User: How can a small helical binder grip a site where aromatic and aliphatic side chains lie beside a loop crowded with carboxylates, which are costly to take out of water? The target is a C2 domain-containing protein from Flavobacteriales, and the binder has 75 residues.

Target: MTRLSAHVSLLALALLAWGCQGCGEGSGVPEVRIAQIEVMSIDPNYVEDPWGEEGTPDLYADFSVNDAPYFTSVVATESTLPQRIDLEGLTFQGVELDQTVVIRIFDEDDDSLDDIVGEVSFVPSELMFSEPVRHPLYGGYLQVDLLLSW

Starting binder: QALTPEEAQASRRLRARARQLLENAGTSEQDWRNVERQLREFFRENYPDASPALQAAFQDLLRKLRERFEKKRAQ

Structure prediction before any mutation:
Amino acid sequence: MTRLSAHVSLLALALLAWGCQGCGEGSGVPEVRIAQIEVMSIDPNYVEDPWGEEGTPDLYADFSVNDAPYFTSVVATESTLPQRIDLEGLTFQGVELDQTVVIRIFDEDDDSLDDIVGEVSFVPSELMFSEPVRHPLYGGYLQVDLLLSW
Amino acid sequence: QALTPEEAQASRRLRARARQLLENAGTSEQDWRNVERQLREFFRENYPDASPALQAAFQDLLRKLRERFEKKRAQ
């Protein structure tokens, strides 16, 4: 066992720690962690008439990084706004921190192709400073708030 | 045949990708062929060991996607 292996591991972790302001303590690697999103508003045309008994969308979120698929959330069945969606510890680090992340909100449909409700975008590194844990994103009628983990 | 939780997430990822591809596509038959090719490549690359259940879900997705493409063309 050599001390070089331990030092290399510590150096790699230390080199990546600088960017995690406001995201919490204890990580040796710079990262942005988003615990949840909250869908605050959507296009009124996706709020179905309650006369049909099934008037609410089944929302889920799809994340892409630099146009590459990255993460897809669970479905919030029969969503009511504001709708919180747990991202299961979704984390951005390394080269991802400086790339554009697009969040597309979908309405799941068992009988036809899911509808896209809208999209918002952000760059994770812009969230690493001492800022509020809640960051609103806007795209047309869509408002999605990011809820950062500390 | 029911999907596992991991396969259900894979199915959502495939549906999201499919919808994105269709959103960006035109309405010609060549445009459809490009959408189908890209989605099949995505499936093969990301789920090479897909279970029979996930494969069936993917085929159903292709059918639904073609139906949505035809609706787009008719508009």

Advisor: It has to cover the nonpolar surface while leaving charged groups either hydrated or paired. The starting binder lays helix 1 across the target's strands, with helix 3 beside the acidic loop. All structures here are modeled, so every binding effect is a prediction, not a measurement.

User: What does R12P+E23L do?

Advisor: This design is predicted to bind worse, so the start remains the working design. In helix 1, R12 rests on target Y60 and V75 and hydrogen-bonds to the S73 backbone, while E23 only grazes target I116. The variant has no reliable placement. Proline probably removes those contacts and strains the helix, though E23L may contribute.

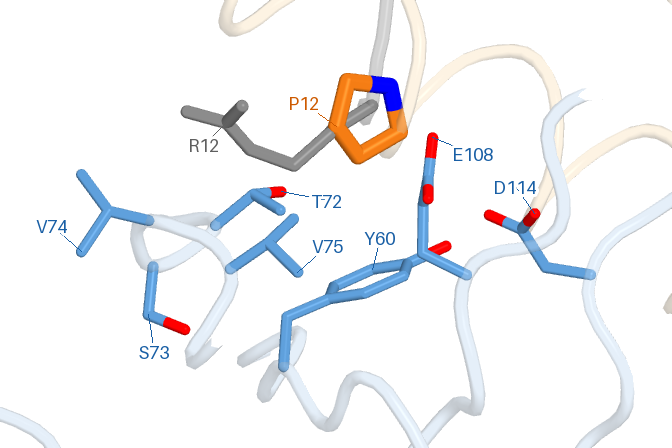
R12P near target Y60, S73 and V75, with the old side chain gray, the new one orange and target residues blue. Dashes in these pictures mark polar contacts in a single prediction; some don't hold up in repeat predictions, and the text doesn't count them.

User: What about R19Y?

Advisor: It is predicted to bind better and becomes the working design. R19, in helix 1, lies against target F106, L113 and I116 and hydrogen-bonds to the D114 backbone. Tyrosine keeps F106 and I116 and adds target R104, while binder R12 gains a salt bridge to target E108. A neutral ring plausibly suits this nonpolar patch beside an arginine better than another positive charge does.

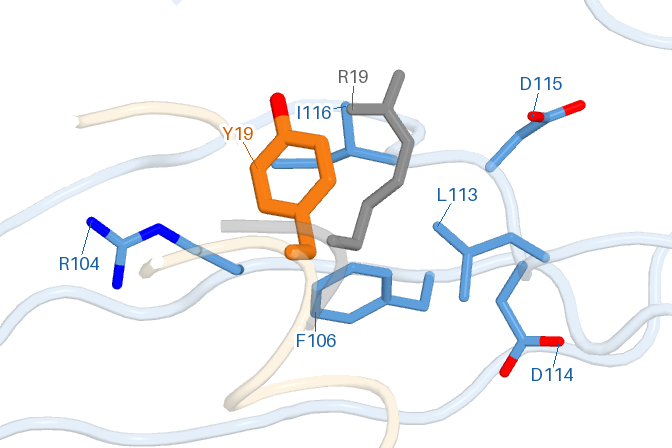
R19Y among target R104, F106, L113 and I116.

User: And L65M?

Advisor: Better binding is predicted, and the mutation is kept. In the working design, L65 on helix 3 only brushes target L113, whereas methionine settles against it. The longer, flexible chain may reach the loop more easily, but contacts also shift along helix 1, so that packing need not be the cause.

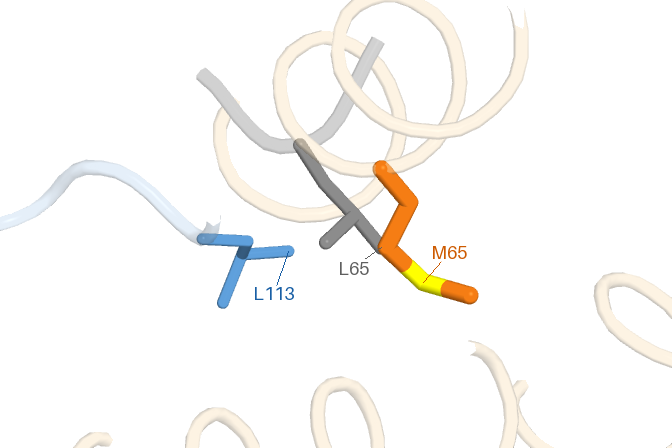
L65M beside target L113.

User: How does R12E fare?

Advisor: It is predicted to bind far worse and is dropped. R12 covers target Y60 and V75 and forms a salt bridge with E108. With glutamate, no dependable pose emerges. A shorter, negative side chain would likely cover less surface and repel that target carboxylate.

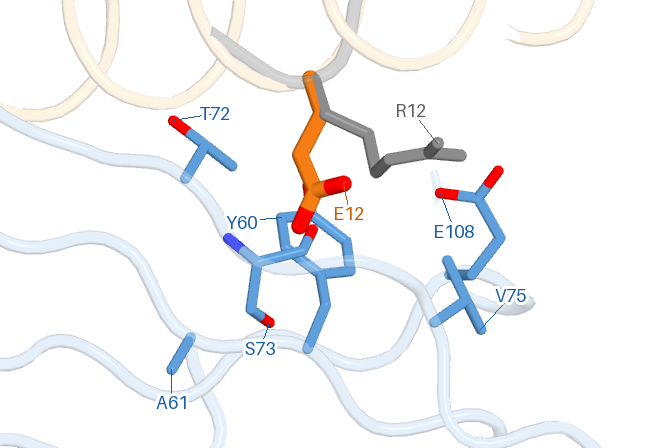
R12E laid onto the earlier design's pose, near target Y60, V75 and E108.

User: What happens with N24R?

Advisor: The prediction is worse binding, so N24 stays. This helix 1 asparagine has no stable target contact, and arginine adds a salt bridge to target D67. Meanwhile binder Q9, R12 and R15 exchange some contacts for others. The new ion pair may not repay that rearrangement, though the contacts give no clear answer.

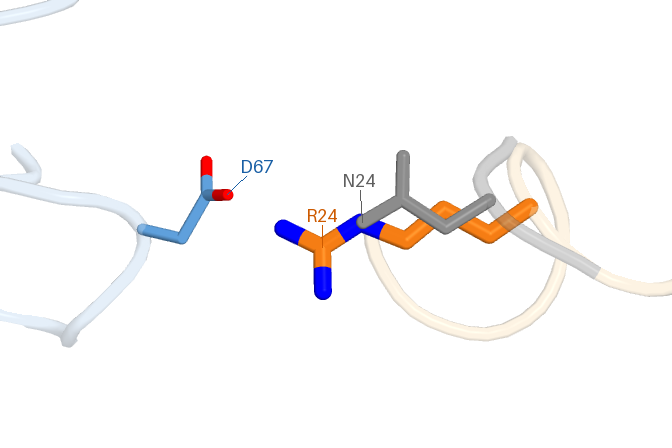
N24R beside target D67.

User: And L22M+E41R?

Advisor: The pair is predicted to bind worse and is set aside. L22 in helix 1 leans on target L113, a contact methionine fails to hold. Binder position 41, in helix 2, makes no lasting contact with either side chain. The lost packing is a possible cause, but this design cannot separate the mutations.

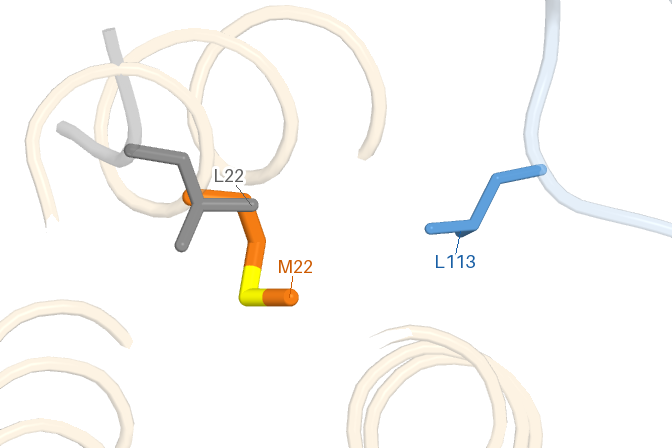
L22M beside target L113.

User: What does L22M do alone?

Advisor: It too is predicted to bind worse, so leucine stays. The contact with target L113 disappears again, and E41R is not needed for a decline. Branched leucine may fit this spot better than the more mobile methionine.

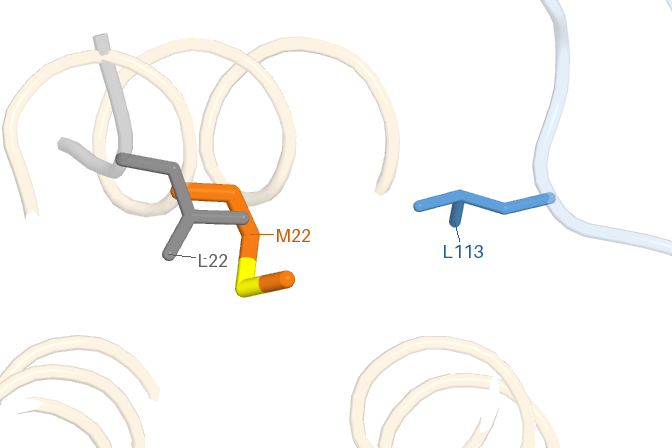
L22M with target L113.

User: How about R12I+K71N?

Advisor: Far worse binding is predicted, and neither is kept. Both mutations remove salt bridges to the acidic loop: R12 pairs with target E108, and K71 on helix 3 with target D114. The variant cannot be placed with confidence, perhaps because these shorter, neutral residues offer the carboxylates no countercharge.

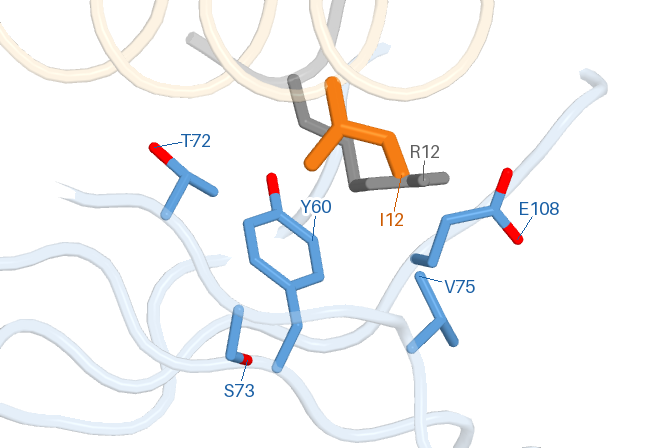
R12I near target Y60, V75 and E108.

User: What about R68I?

Advisor: This design is predicted to bind far worse and is discarded. From helix 3, R68 lies against target L113 and D114 and hydrogen-bonds to their backbone. Isoleucine's side chain cannot donate hydrogen bonds and has less reach, which probably explains why no convincing complex forms.

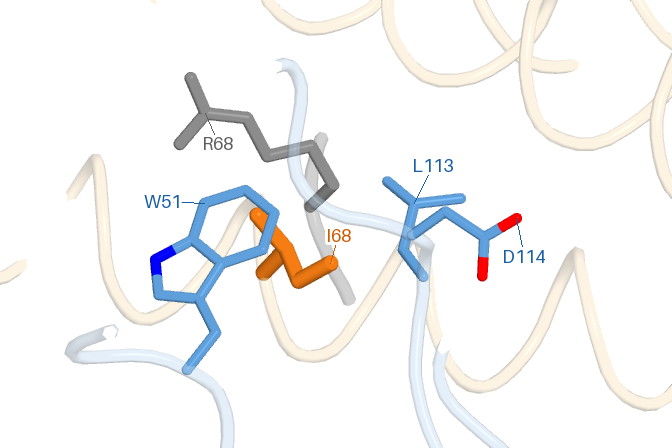
R68I near target W51, L113 and D114.

User: And R68L+K71G?

Advisor: Again the prediction is far worse binding, leaving the working design unchanged. Leucine cannot replace R68's hydrogen bonds to the target loop, and glycine removes K71's salt bridge to target D114 and may loosen helix 3. The pose is uncertain. The result agrees with a need for arginine at 68, without revealing K71's share.

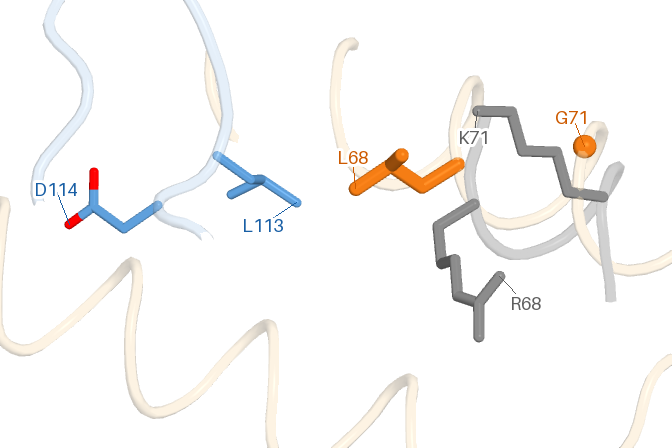
R68L+K71G beside target L113 and D114.

User: What comes of R13I+Y19W?

Advisor: Together they are predicted to bind far worse, and both are dropped. R13 in helix 1 touches target T72, while Y19 nestles against target R104, F106, D115 and I116. The variant has no trustworthy pose. Tryptophan may be too bulky here, and beta-branched isoleucine is less suited to a helix, so either could be responsible.

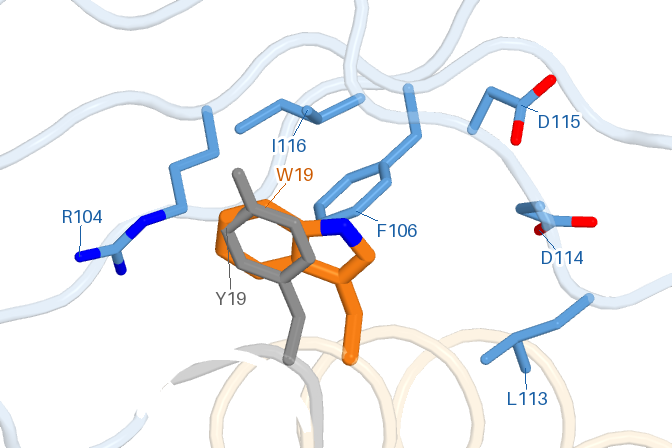
Y19W among target R104, F106, D115 and I116.

User: How does Q9R+R12Q do?

Advisor: It is predicted to bind far worse and is not adopted. Q9, in helix 1, hydrogen-bonds to the backbone of target T72 and S73. Arginine trades those bonds for packing and a salt bridge to target E88. Q12 still covers target Y60 and V75 but loses E108. Apparently a charge at position 9 does not make up for what the pair gives away.

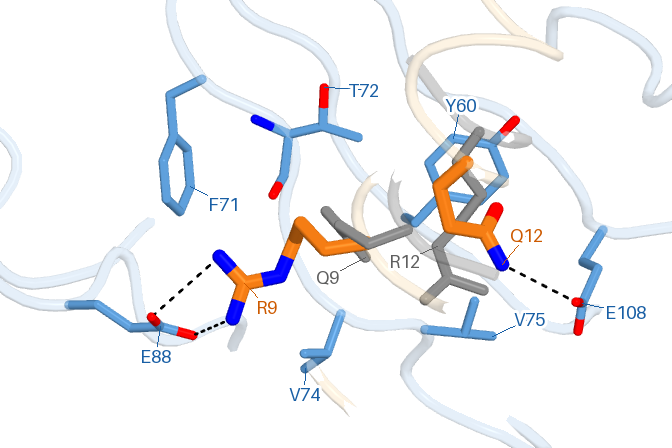
Q9R+R12Q near target Y60, T72, V75, E88 and E108.

User: And R17K?

Advisor: Predicted binding is far worse, so the working design stands. R17 in helix 1 only skims target D67 and P69, and lysine preserves its charge, yet the variant finds no reliable pose. The contacts do not explain this.

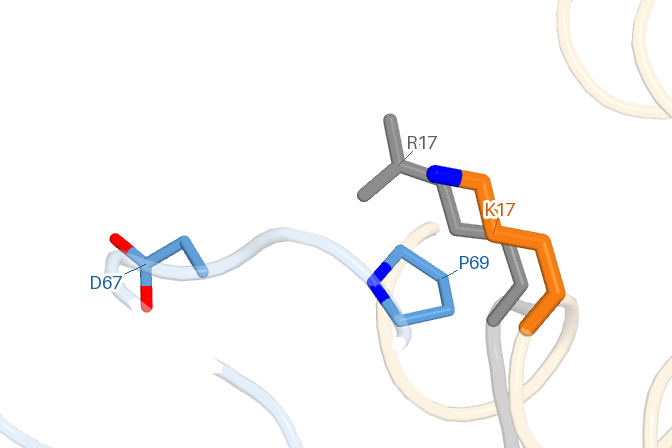
R17K near target D67 and P69.

User: What about R13Q+K64H?

Advisor: This pair is predicted to bind far worse and is left behind. R13 rests on target T72, and K64 on helix 3 forms a salt bridge with target D111. The new contacts are unresolved. Histidine is shorter than lysine and mostly neutral, so it may serve the acidic loop poorly, though R13Q could also matter.

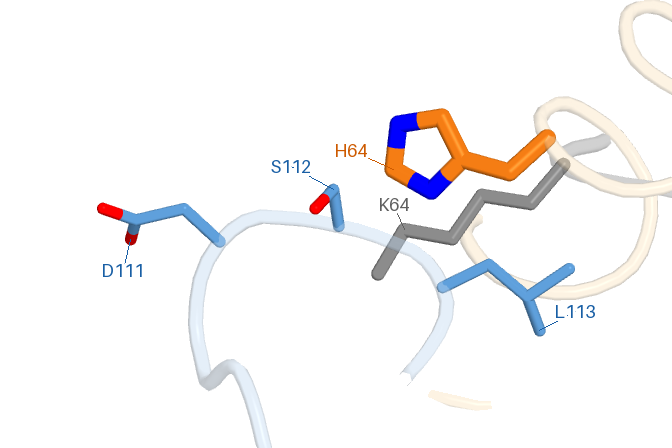
K64H beside target D111, S112 and L113.

User: What does R13G+Q20R do?

Advisor: It is predicted to bind better and becomes the working design. Glycine keeps only a faint touch on target T72 and D62. Further along helix 1, Q20's hydrogen bonds to target D67 give way to an arginine salt bridge, despite the like charge of target R104 nearby. That pairing may help, but neither mutation is tested alone.

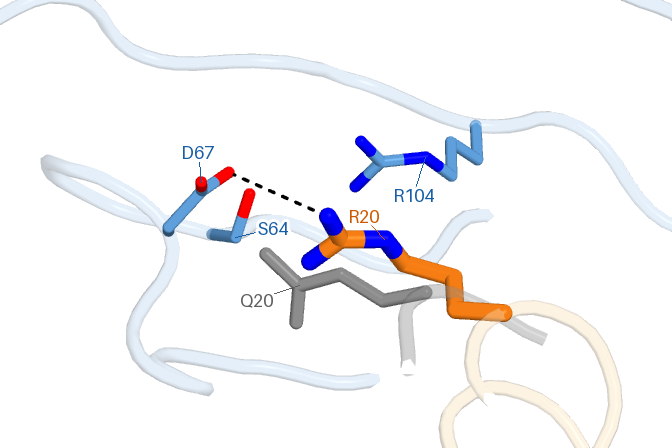
Q20R near target S64, D67 and R104.

User: And Q9Y+R12E?

Advisor: Far worse binding is expected, so both are rejected. Q9 hydrogen-bonds to the backbone of target T72. R12 now does so with target S73 while lying over Y60, V74 and V75. No credible pose remains, as with R12E alone, which leaves the tyrosine's effect unknown.

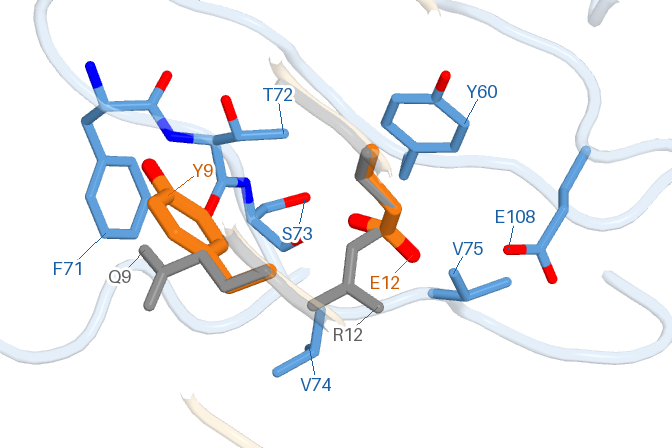
Q9Y+R12E laid onto the earlier design's pose, near target Y60, T72, S73 and V75.

User: How about A16I+K64N?

Advisor: The design is predicted to bind far worse and is not kept. A16 in helix 1 sits against target D62 and F106, while K64 reaches the backbone of target D110 and lies along S112 and L113. The variant's placement is unclear. Isoleucine may crowd the strands, asparagine may fall short of the loop, or both.

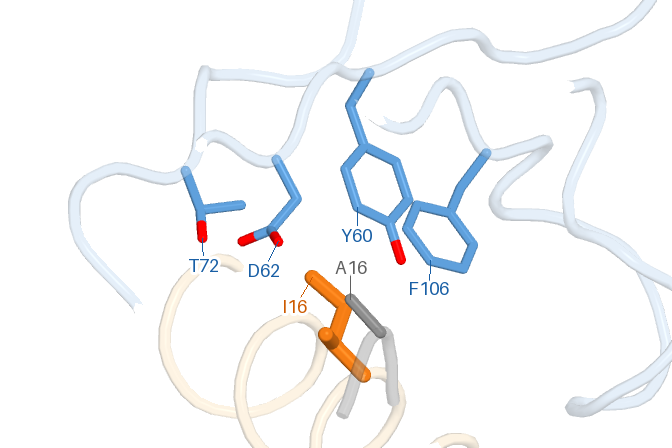
A16I near target Y60, D62, T72 and F106.

User: What happens with Q9G+R15Y?

Advisor: These are predicted to bind far worse, and neither carries forward. R15 in helix 1 forms salt bridges with target E108 and D114, which tyrosine cannot do, and glycine lacks the side chain Q9 offers target T72. Either loss could account for the absence of a dependable pose.

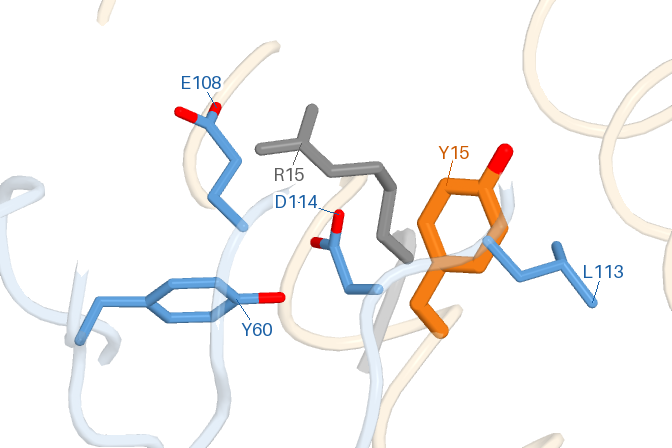
R15Y near target Y60, E108, L113 and D114.

User: And R17L+M65A?

Advisor: This design is predicted to bind far better and becomes the working design. R17 rests on target P69 and M65 on target L113, while their replacements only graze those residues. Binder R15 and A18 now meet L113, and R20 loses its salt bridge to target D67. Alanine may let the loop settle against helix 1, which would make methionine's packing just one way to accommodate L113. The gain could also come from R17L.

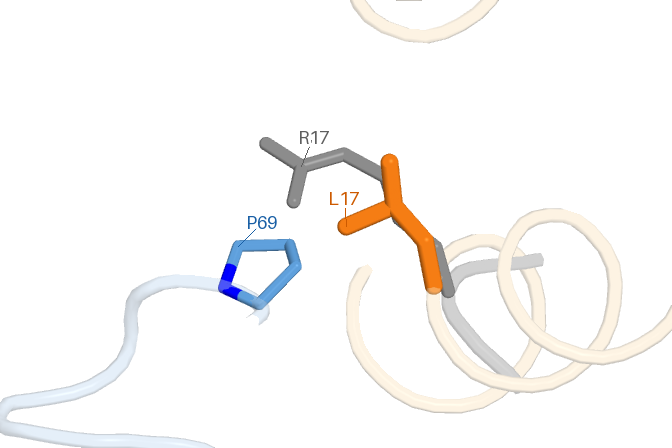
R17L beside target P69.

User: Which design is best overall?

Advisor: The one just described, which differs from the start by R13G+R17L+R19Y+Q20R+L65A. It is predicted to bind far better than the start, with a confidently modeled interface.

Its sequence: QALTPEEAQASRGLRALAYRLLENAGTSEQDWRNVERQLREFFRENYPDASPALQAAFQDLLRKARERFEKKRAQ

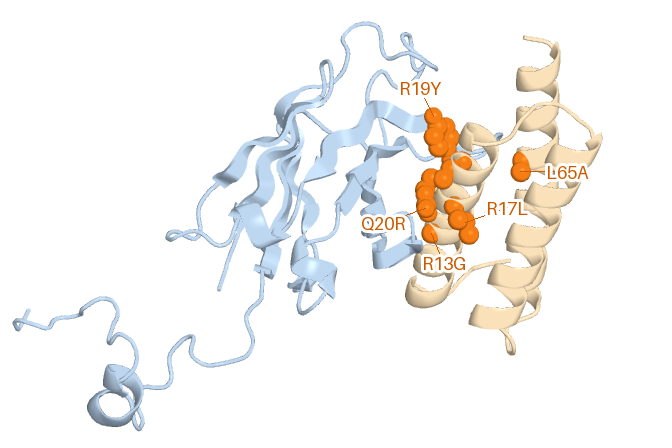
The whole final complex, with the target pale blue, the binder pale orange and side chains that differ from the start as orange spheres.

User: What does this target want from a binder?

Advisor: Along the strands, the predictions favor arginine at binder position 12 over target Y60 and V75, and tyrosine at 19 on target F106 and I116. The best design also keeps a small A16 against target F106, Q9 and R20 bonded to the backbone of target T72 and D67, and F42 on target P69, though their separate contributions are untested.

At the acidic loop, they favor long, positive hydrogen-bond donors: most clearly binder R68, with R15 and K64 supported by paired mutations. Around target L113, leucine is preferred to methionine at binder position 22, and alanine at 65 does well together with leucine at 17.

The predictions argue against reversing the charge at 12, an aliphatic residue at 68, lysine at 17 and, less certainly, more bulk at 16 or tryptophan at 19. An extra salt bridge, as from arginine at 24, does not by itself ensure better predicted binding.